An arginine on a strand of the target, large ribosomal subunit protein uL24 from a Planctomycetota bacterium, offers a binder both a positive charge and a long aliphatic stem. Around it lie exposed hydrophobic side chains and further basic residues. All structures and binding effects described here come from computational prediction, not from laboratory measurement.

Target sequence: MHIKNGDEVVVISGNHAGQRGKIVSILKNSDRVLVEGVNLRVKNLRKTQSNPQGGTVEREMPLHISNIALWSDKAGRGVRTRIERSDGKSTRIGIPCGTKFD

Starting minibinder, 91 residues: DIKEYIESYAKEILGDKEGYINIEKLAEVVEEAKESIKSNKDKKRRQLQLSVFVFEKVDDILPDKDELDEEEYEDYGDFFFDIMYELVMAN

This is the structural model for those sequences.
């Protein structure tokens, strides 16, 4: 899968399927991505001297790239892509919708 | 003392897996995060930036990530997030 920061993706499998957001980081060594607003998990903060009350925070957890697809507004779903080369430039094209992912 | 805190917490939370933690590198990451994250006043945006720093550094710091399943990888992420949150966000 060819992805870039800023791409909009949708979760296609698991309990979080259907969640959609933009990629903010690509974790190449683990084949994962962080997607803003997606795969949010509540974490209990450790009680420490600097944070004696603890509390909770909600943050994005990484998603494996096999669980996401590029979102096509034209298709209204996640799509697979192909590479189209023109004038020395490569463009990702959604299949079959034809959406260009620049 | 930051290194001692990190080492003690790593043993508590990670047990046998704490040996994957590069303590000196993590201390450097803490200082880097403080400089980067303080420039953003939006609390939700700072939390996203912290998650990015945490998981990008988990990718860089762990010497043998191929031995980790998904749950173990997330446990390291949680550990790093706790350390970073306390040392960076709570200031």

This arginine, Arg59, initially meets Asp78 and Phe81 on the binder's helix 5. Helix 4 covers the target's Val24, Leu27, Leu34, Met61 and Pro62, while helix 1 reaches Arg46 in a target loop. Each round alters the current lead, the best design so far, and is judged against it.

## Round 1: Phe55

Phe55→Met, in helix 4, is predicted to be unfavorable for binding. The phenyl ring rests against the target's Leu27, Leu34, Met61 and Pro62, whereas the methionine variant cannot be placed reliably on the target. Methionine is also hydrophobic, but a flexible chain probably covers this patch less well than a broad ring. Phe55 stays.

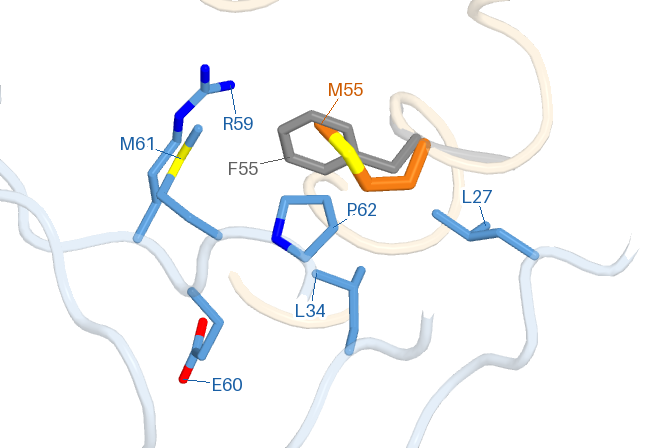
Phe55→Met beside target Leu27, Leu34, Met61 and Pro62, with the old side chain gray, the new one orange and target residues blue. Dashes in these pictures mark polar contacts in a single prediction; the text follows the consensus of the predictions, so the two can differ.

## Round 2: Asp78

Asp78→Lys, in helix 5, weakens predicted affinity and is discarded. The aspartate forms a salt bridge with the target's Arg59, and no dependable complex emerges with lysine. The likely cause is the charge reversal, which puts a cation beside a basic surface.

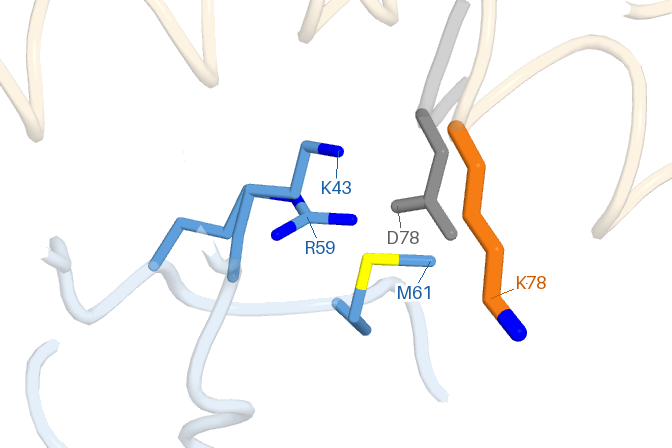
Asp78→Lys near target Lys43, Arg59 and Met61.

## Round 3: Tyr9, Ser51, Phe55, Phe81

As a result of Tyr9→Trp, Ser51→Thr, Phe55→Ile and Phe81→Leu, much of the computed affinity is lost. In the current lead, Tyr9 lies against the target's Arg46, Ser51 makes only glancing contact, and both phenylalanines press on the target's strands. The variant has no well-defined binding mode and is dropped. Removing both phenyl rings is a plausible cause, though no substitution is isolated.

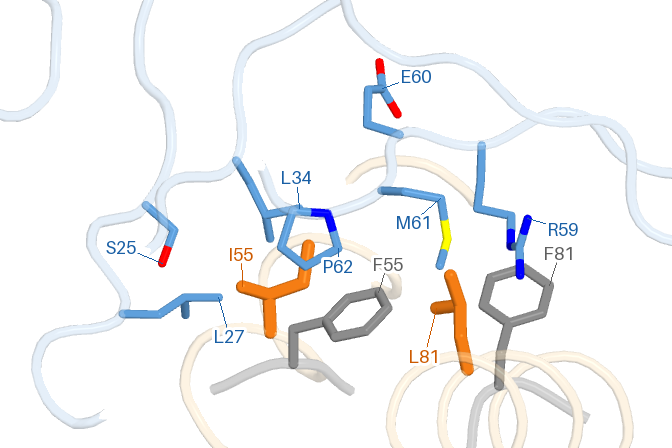
Phe55→Ile and Phe81→Leu, laid onto the earlier design's pose, with target Leu27, Leu34, Arg59 and Met61.

## Round 4: Phe81

Phe81→Ile amounts to a loss for modelled binding. This helix 5 ring lies against the target's Lys43, Val57 and Arg59, and with isoleucine the binder's placement becomes uncertain. Lysine and arginine stems make good partners for a flat aromatic face, which a shorter, branched side chain may be unable to imitate. Phe81 is retained.

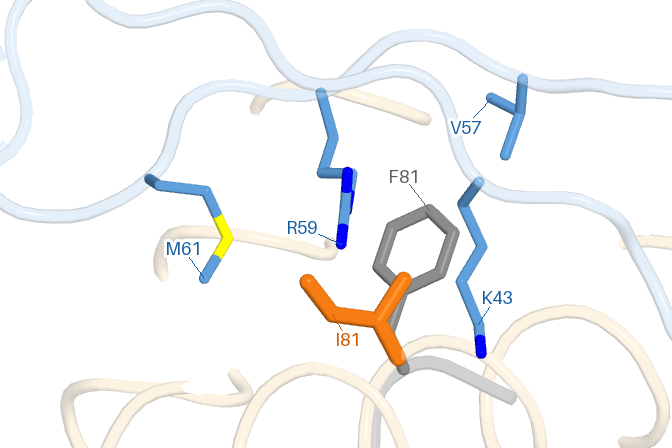
Phe81→Ile among target Lys43, Val57 and Arg59.

## Round 5: Arg45, Glu56, Glu74, Asp78

Relative to the current lead, Arg45→Asp, Glu56→Ala, Glu74→Asp and Asp78→Arg greatly weaken the predicted association. The original residues pair with the target's Glu36, Ser25, Arg41 and Arg59, respectively. The variant yields no trustworthy complex and is set aside. Reversing the charges at binder positions 45 and 78 could turn salt bridges into repulsions, but the share of each substitution is unknown.

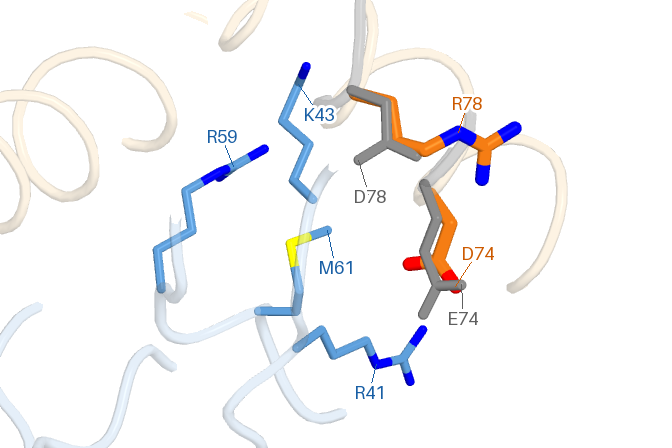
Glu74→Asp and Asp78→Arg near target Arg41, Lys43 and Arg59.

## Round 6: Tyr5, Gln47, Tyr85, Glu86

Together, Tyr5→Trp, Gln47→Leu, Tyr85→Asn and Glu86→Tyr are neutral for predicted binding. Leu47 keeps the contact with the target's Val57, but Asn85 only grazes Leu45, where the tyrosine rested. Binder positions 5 and 9 release the target's Arg46, and position 86 loses its hydrogen bonds to Thr48 and Ser50. These loop contacts may contribute little, unless another change compensates. The current lead stands.

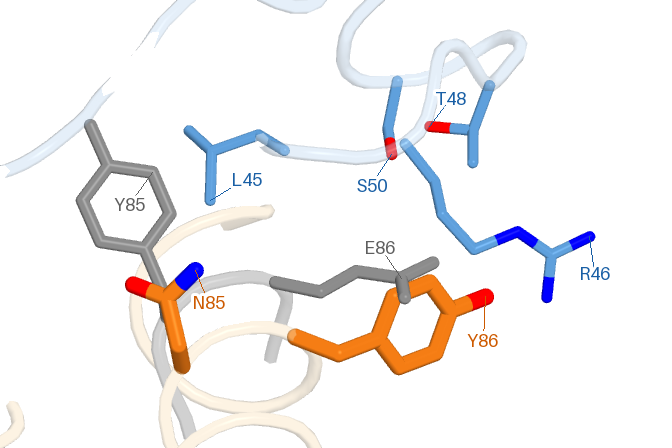
Glu86→Tyr and Tyr85→Asn beside target Leu45, Arg46, Thr48 and Ser50.

## Round 7: Tyr9

Tyr9→Gln, in helix 1, leaves computed affinity about as it is and is not adopted. A hydrogen bond replaces the ring's contact with the target's Arg46. That arginine switches its salt bridge from the binder's Glu12 to Glu86, which gives up its hydrogen bonds to target Thr48 and Ser50. The exchange appears roughly even.

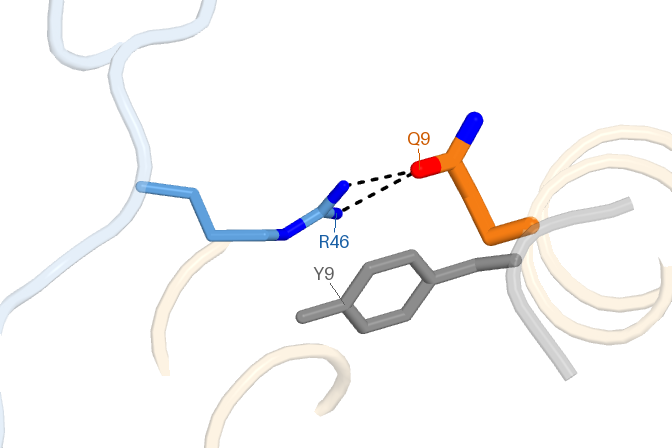
Tyr9→Gln next to target Arg46.

## Round 8: Phe81

With Phe81→Arg, predicted affinity falls sharply. The ring's contacts with the target's Lys43, Val57 and Arg59 give way to a complex too uncertain to interpret. Arginine presumably sacrifices hydrophobic packing while also bringing positive charge between basic residues. The starting design remains the current lead.

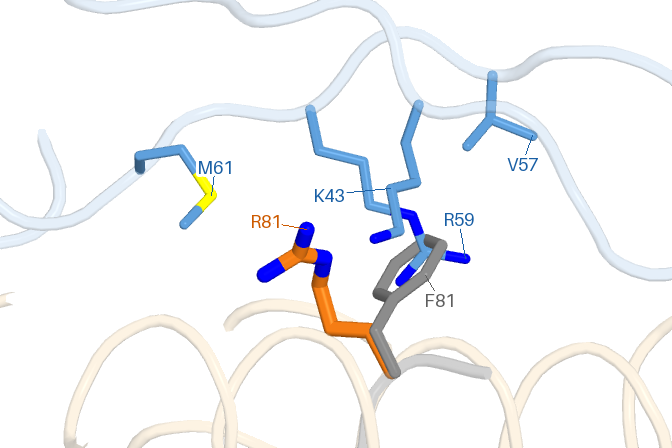
Phe81→Arg among target Lys43, Val57 and Arg59.

## Round 9: Ser51

Ser51→Asn, in helix 4, is a large gain for modelled binding. Serine scarcely reaches the target's Leu34, Arg59 and Glu60, while the longer amide hydrogen-bonds to Arg59 and to the backbone of Glu60. A bond to a strand backbone may help fix the helix in place.

The binder's Phe55 also gains contact with target Arg59, and Tyr85 with Val57. Its Glu56 and Asp59 withdraw from target Leu27, and Asp59 loses a backbone hydrogen bond to Asn29. This variant becomes the current lead.

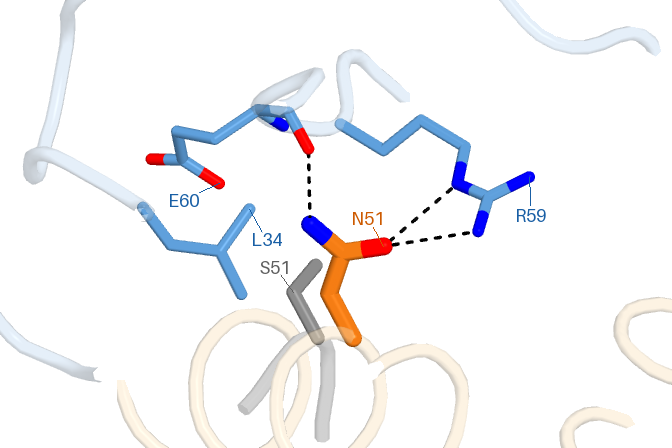
Ser51→Asn beside target Leu34, Arg59 and Glu60.

## Round 10: Ala33, Val52, Phe55, Ala90

The combined effect of Ala33→Phe, Val52→Ala, Phe55→Tyr and Ala90→Gly is greatly reduced predicted engagement. Position 33 makes no lasting target contact, and Tyr55 keeps the phenylalanine's partners. Ala52, however, leaves the target's Val24 and only brushes Ser25 and Leu34, while Gly90 loosens from Ser50. The salt bridge from binder Arg45 to target Glu36 also disappears. Thinner packing may be responsible, although a cost from the tyrosine hydroxyl cannot be excluded. None is kept.

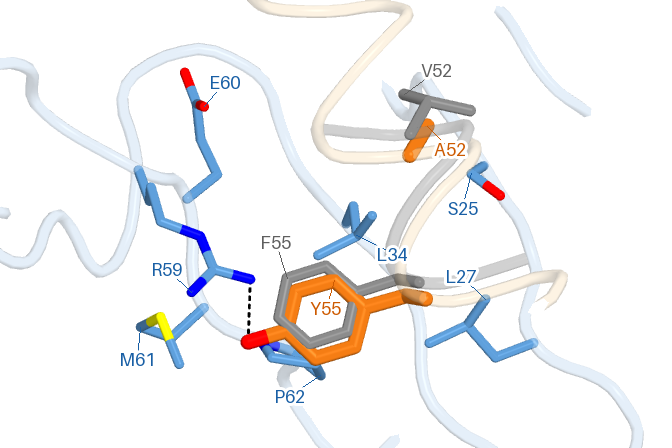
Phe55→Tyr and Val52→Ala with target Ser25, Leu27, Leu34 and Met61.

## Round 11: Leu48, Glu56, Phe81, Glu86

Compared with the current lead, Leu48→Phe, Glu56→His, Phe81→Leu and Glu86→Asn weaken the computed association severely and are rejected. Phe48 and His56 add contacts with the target's Glu60 and Leu27, but Leu81 no longer reaches Val57. Asn86 trades target Arg46 and Thr48 for a hydrogen bond to the target's Asn51. Elsewhere, binder Val52 parts from Val24 and binder Glu12 from Arg46. Losing the ring at position 81 is a reasonable suspect, given rounds 4 and 8, but is not tested alone here.

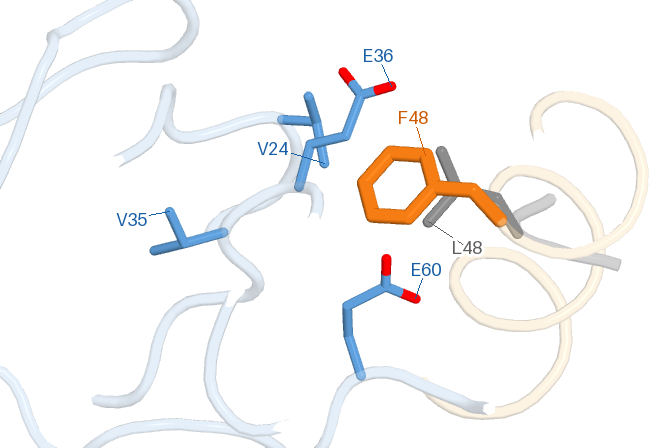
Leu48→Phe near target Val24, Glu36 and Glu60.

## Round 12: Asp1, Val29, Asp75, Ala90

Asp1→Ser, Val29→Met, Asp75→Glu and Ala90→Phe are jointly favorable for predicted binding. Only position 90, in helix 5, touches the target consistently. The alanine sits against the target's Ser50, whereas phenylalanine reaches Leu45 and Asn51 in the same loop. Covering that leucine could explain the gain, though the other substitutions may act indirectly. All four pass into the current lead.

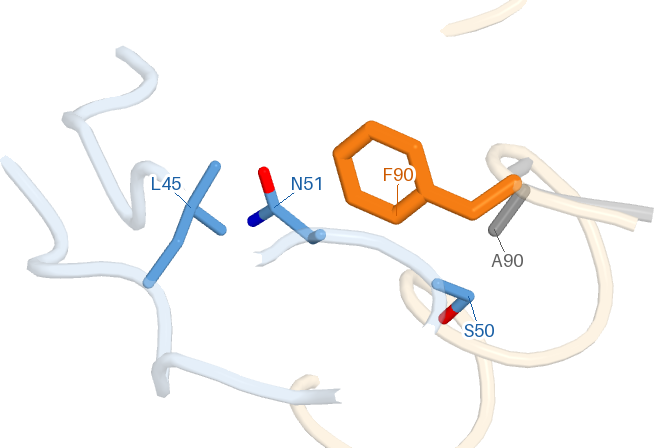
Ala90→Phe beside target Leu45, Ser50 and Asn51.

## Round 13: Phe55

Phe55→Trp leaves expected affinity essentially unchanged. The indole still covers the target's Leu27, Leu34, Met61 and Pro62, suggesting room for a larger ring, but loses contact with Arg59. Among other small shifts, the binder's Asn51 now rests against Arg59 without hydrogen-bonding to it, and its Asp59 gains a hydrogen bond to target Asn29. The current lead keeps phenylalanine.

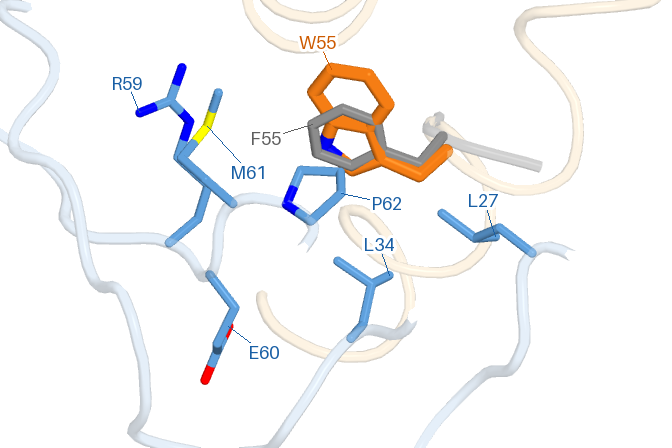
Phe55→Trp with target Leu27, Leu34, Arg59, Met61 and Pro62.

## Round 14: Leu48

Leu48→Val, in helix 4, is of little consequence for modelled binding. Both side chains lie against the target's Val24 and Glu36, so the smaller one seems sufficient for this surface. Leucine stays.

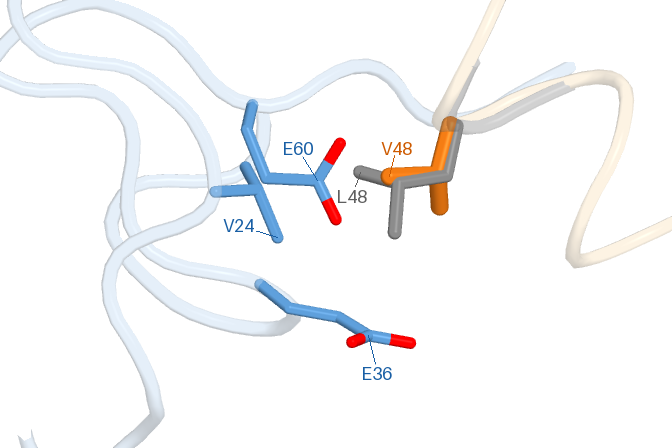
Leu48→Val near target Val24, Glu36 and Glu60.

## Round 15: Glu12, Leu48, Phe55, Glu86

As a result of Glu12→Tyr, Leu48→Asn, Phe55→Asn and Glu86→Asn, predicted affinity drops steeply. In the current lead, Glu12 and Glu86 meet the target's Arg46 and Thr48, while Leu48 and Phe55 cover its hydrophobic strand residues. The variant finds no convincing orientation and is discarded. Small polar amides are probably poor partners for that nonpolar surface, though the four effects cannot be separated.

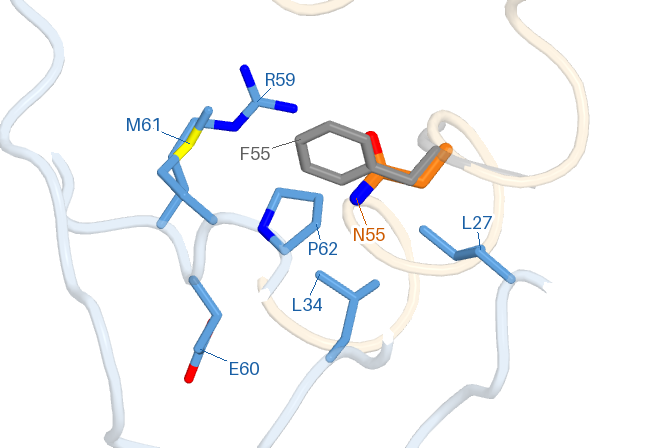
Phe55→Asn, laid onto the earlier design's pose, with target Leu27, Leu34, Met61 and Pro62.

## Round 16: Glu12, Leu48, Asp82, Glu86

Glu12→Asp, Leu48→Ile, Asp82→Leu and Glu86→Ala add up to a loss for computed binding. Positions 12 and 82 forfeit salt bridges to the target's Arg46 and Lys43, Ile48 loses Val24, and Ala86 loses Thr48. Target Lys43 pairs with the binder's Asp78 instead and leaves Phe81. Several modest losses may be accumulating, and the current lead is unchanged.

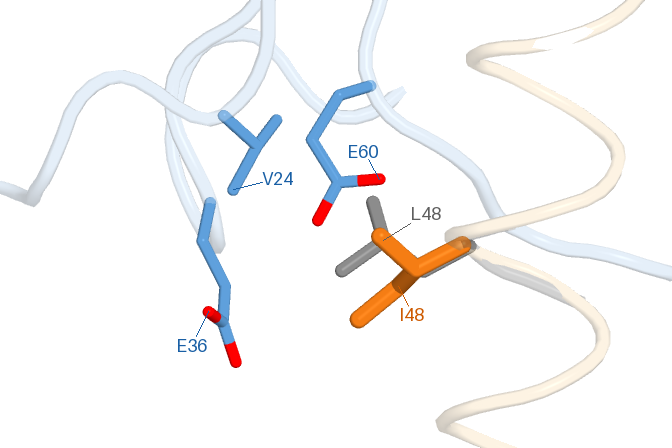
Leu48→Ile near target Val24, Glu36 and Glu60.

## Round 17: Ile13

With Ile13→Val, in helix 1, predicted engagement is comparable to that of the current lead. Either residue merely skims the target's Arg46, so little seems to depend on the extra carbon. A hydrogen bond from binder Glu86 to target Thr48 appears without evident benefit, and isoleucine is retained.

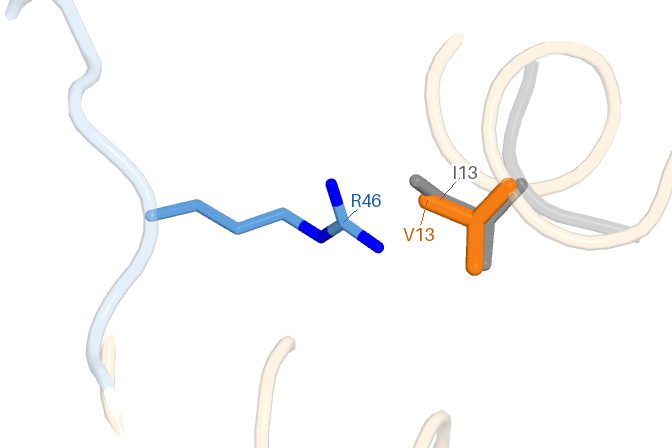
Ile13→Val next to target Arg46.

## The resulting design

The best design overall is that of round 12, which is predicted to bind far better than the start and has a confidently modelled interface. It carries Asp1→Ser, Val29→Met, Ser51→Asn, Asp75→Glu and Ala90→Phe.

Final sequence: SIKEYIESYAKEILGDKEGYINIEKLAEMVEEAKESIKSNKDKKRRQLQLNVFVFEKVDDILPDKDELDEEEYEEYGDFFFDIMYELVMFN

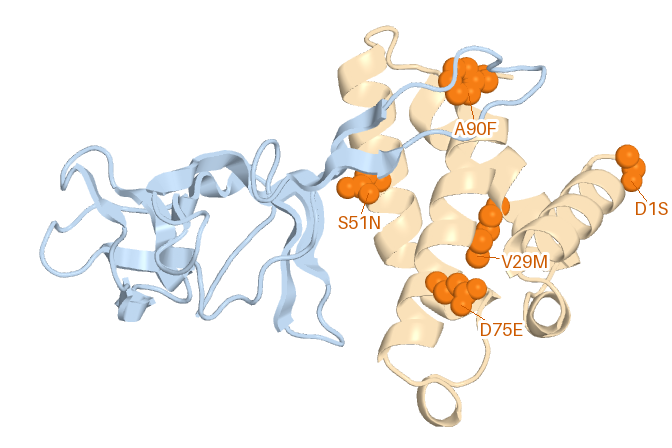
The whole final complex, with the target pale blue, the binder pale orange and side chains that differ from the start as orange spheres.

The predictions favor a binder whose helices 4 and 5 surround the target's Arg59 with aromatic rings and a well-placed amide. Binder position 55 suits phenylalanine or tryptophan over target Leu27, Leu34, Met61 and Pro62. Position 81 suits phenylalanine against Lys43, Val57 and Arg59. Asparagine at position 51, reaching target Arg59 and the Glu60 backbone, provides the clearest single gain.

Around this core, the predictions accept leucine or valine at binder position 48. Grouped substitutions more tentatively support valine at 52, phenylalanine at 90, and the charges of Arg45 and Asp82 opposite target Glu36 and Lys43. Helix 1 appears more tolerant, at least at positions 9 and 13. The changes to avoid are non-aromatic residues at 55 or 81 and positive charge at 78 or 81, where the binder faces the target's lysine and arginine.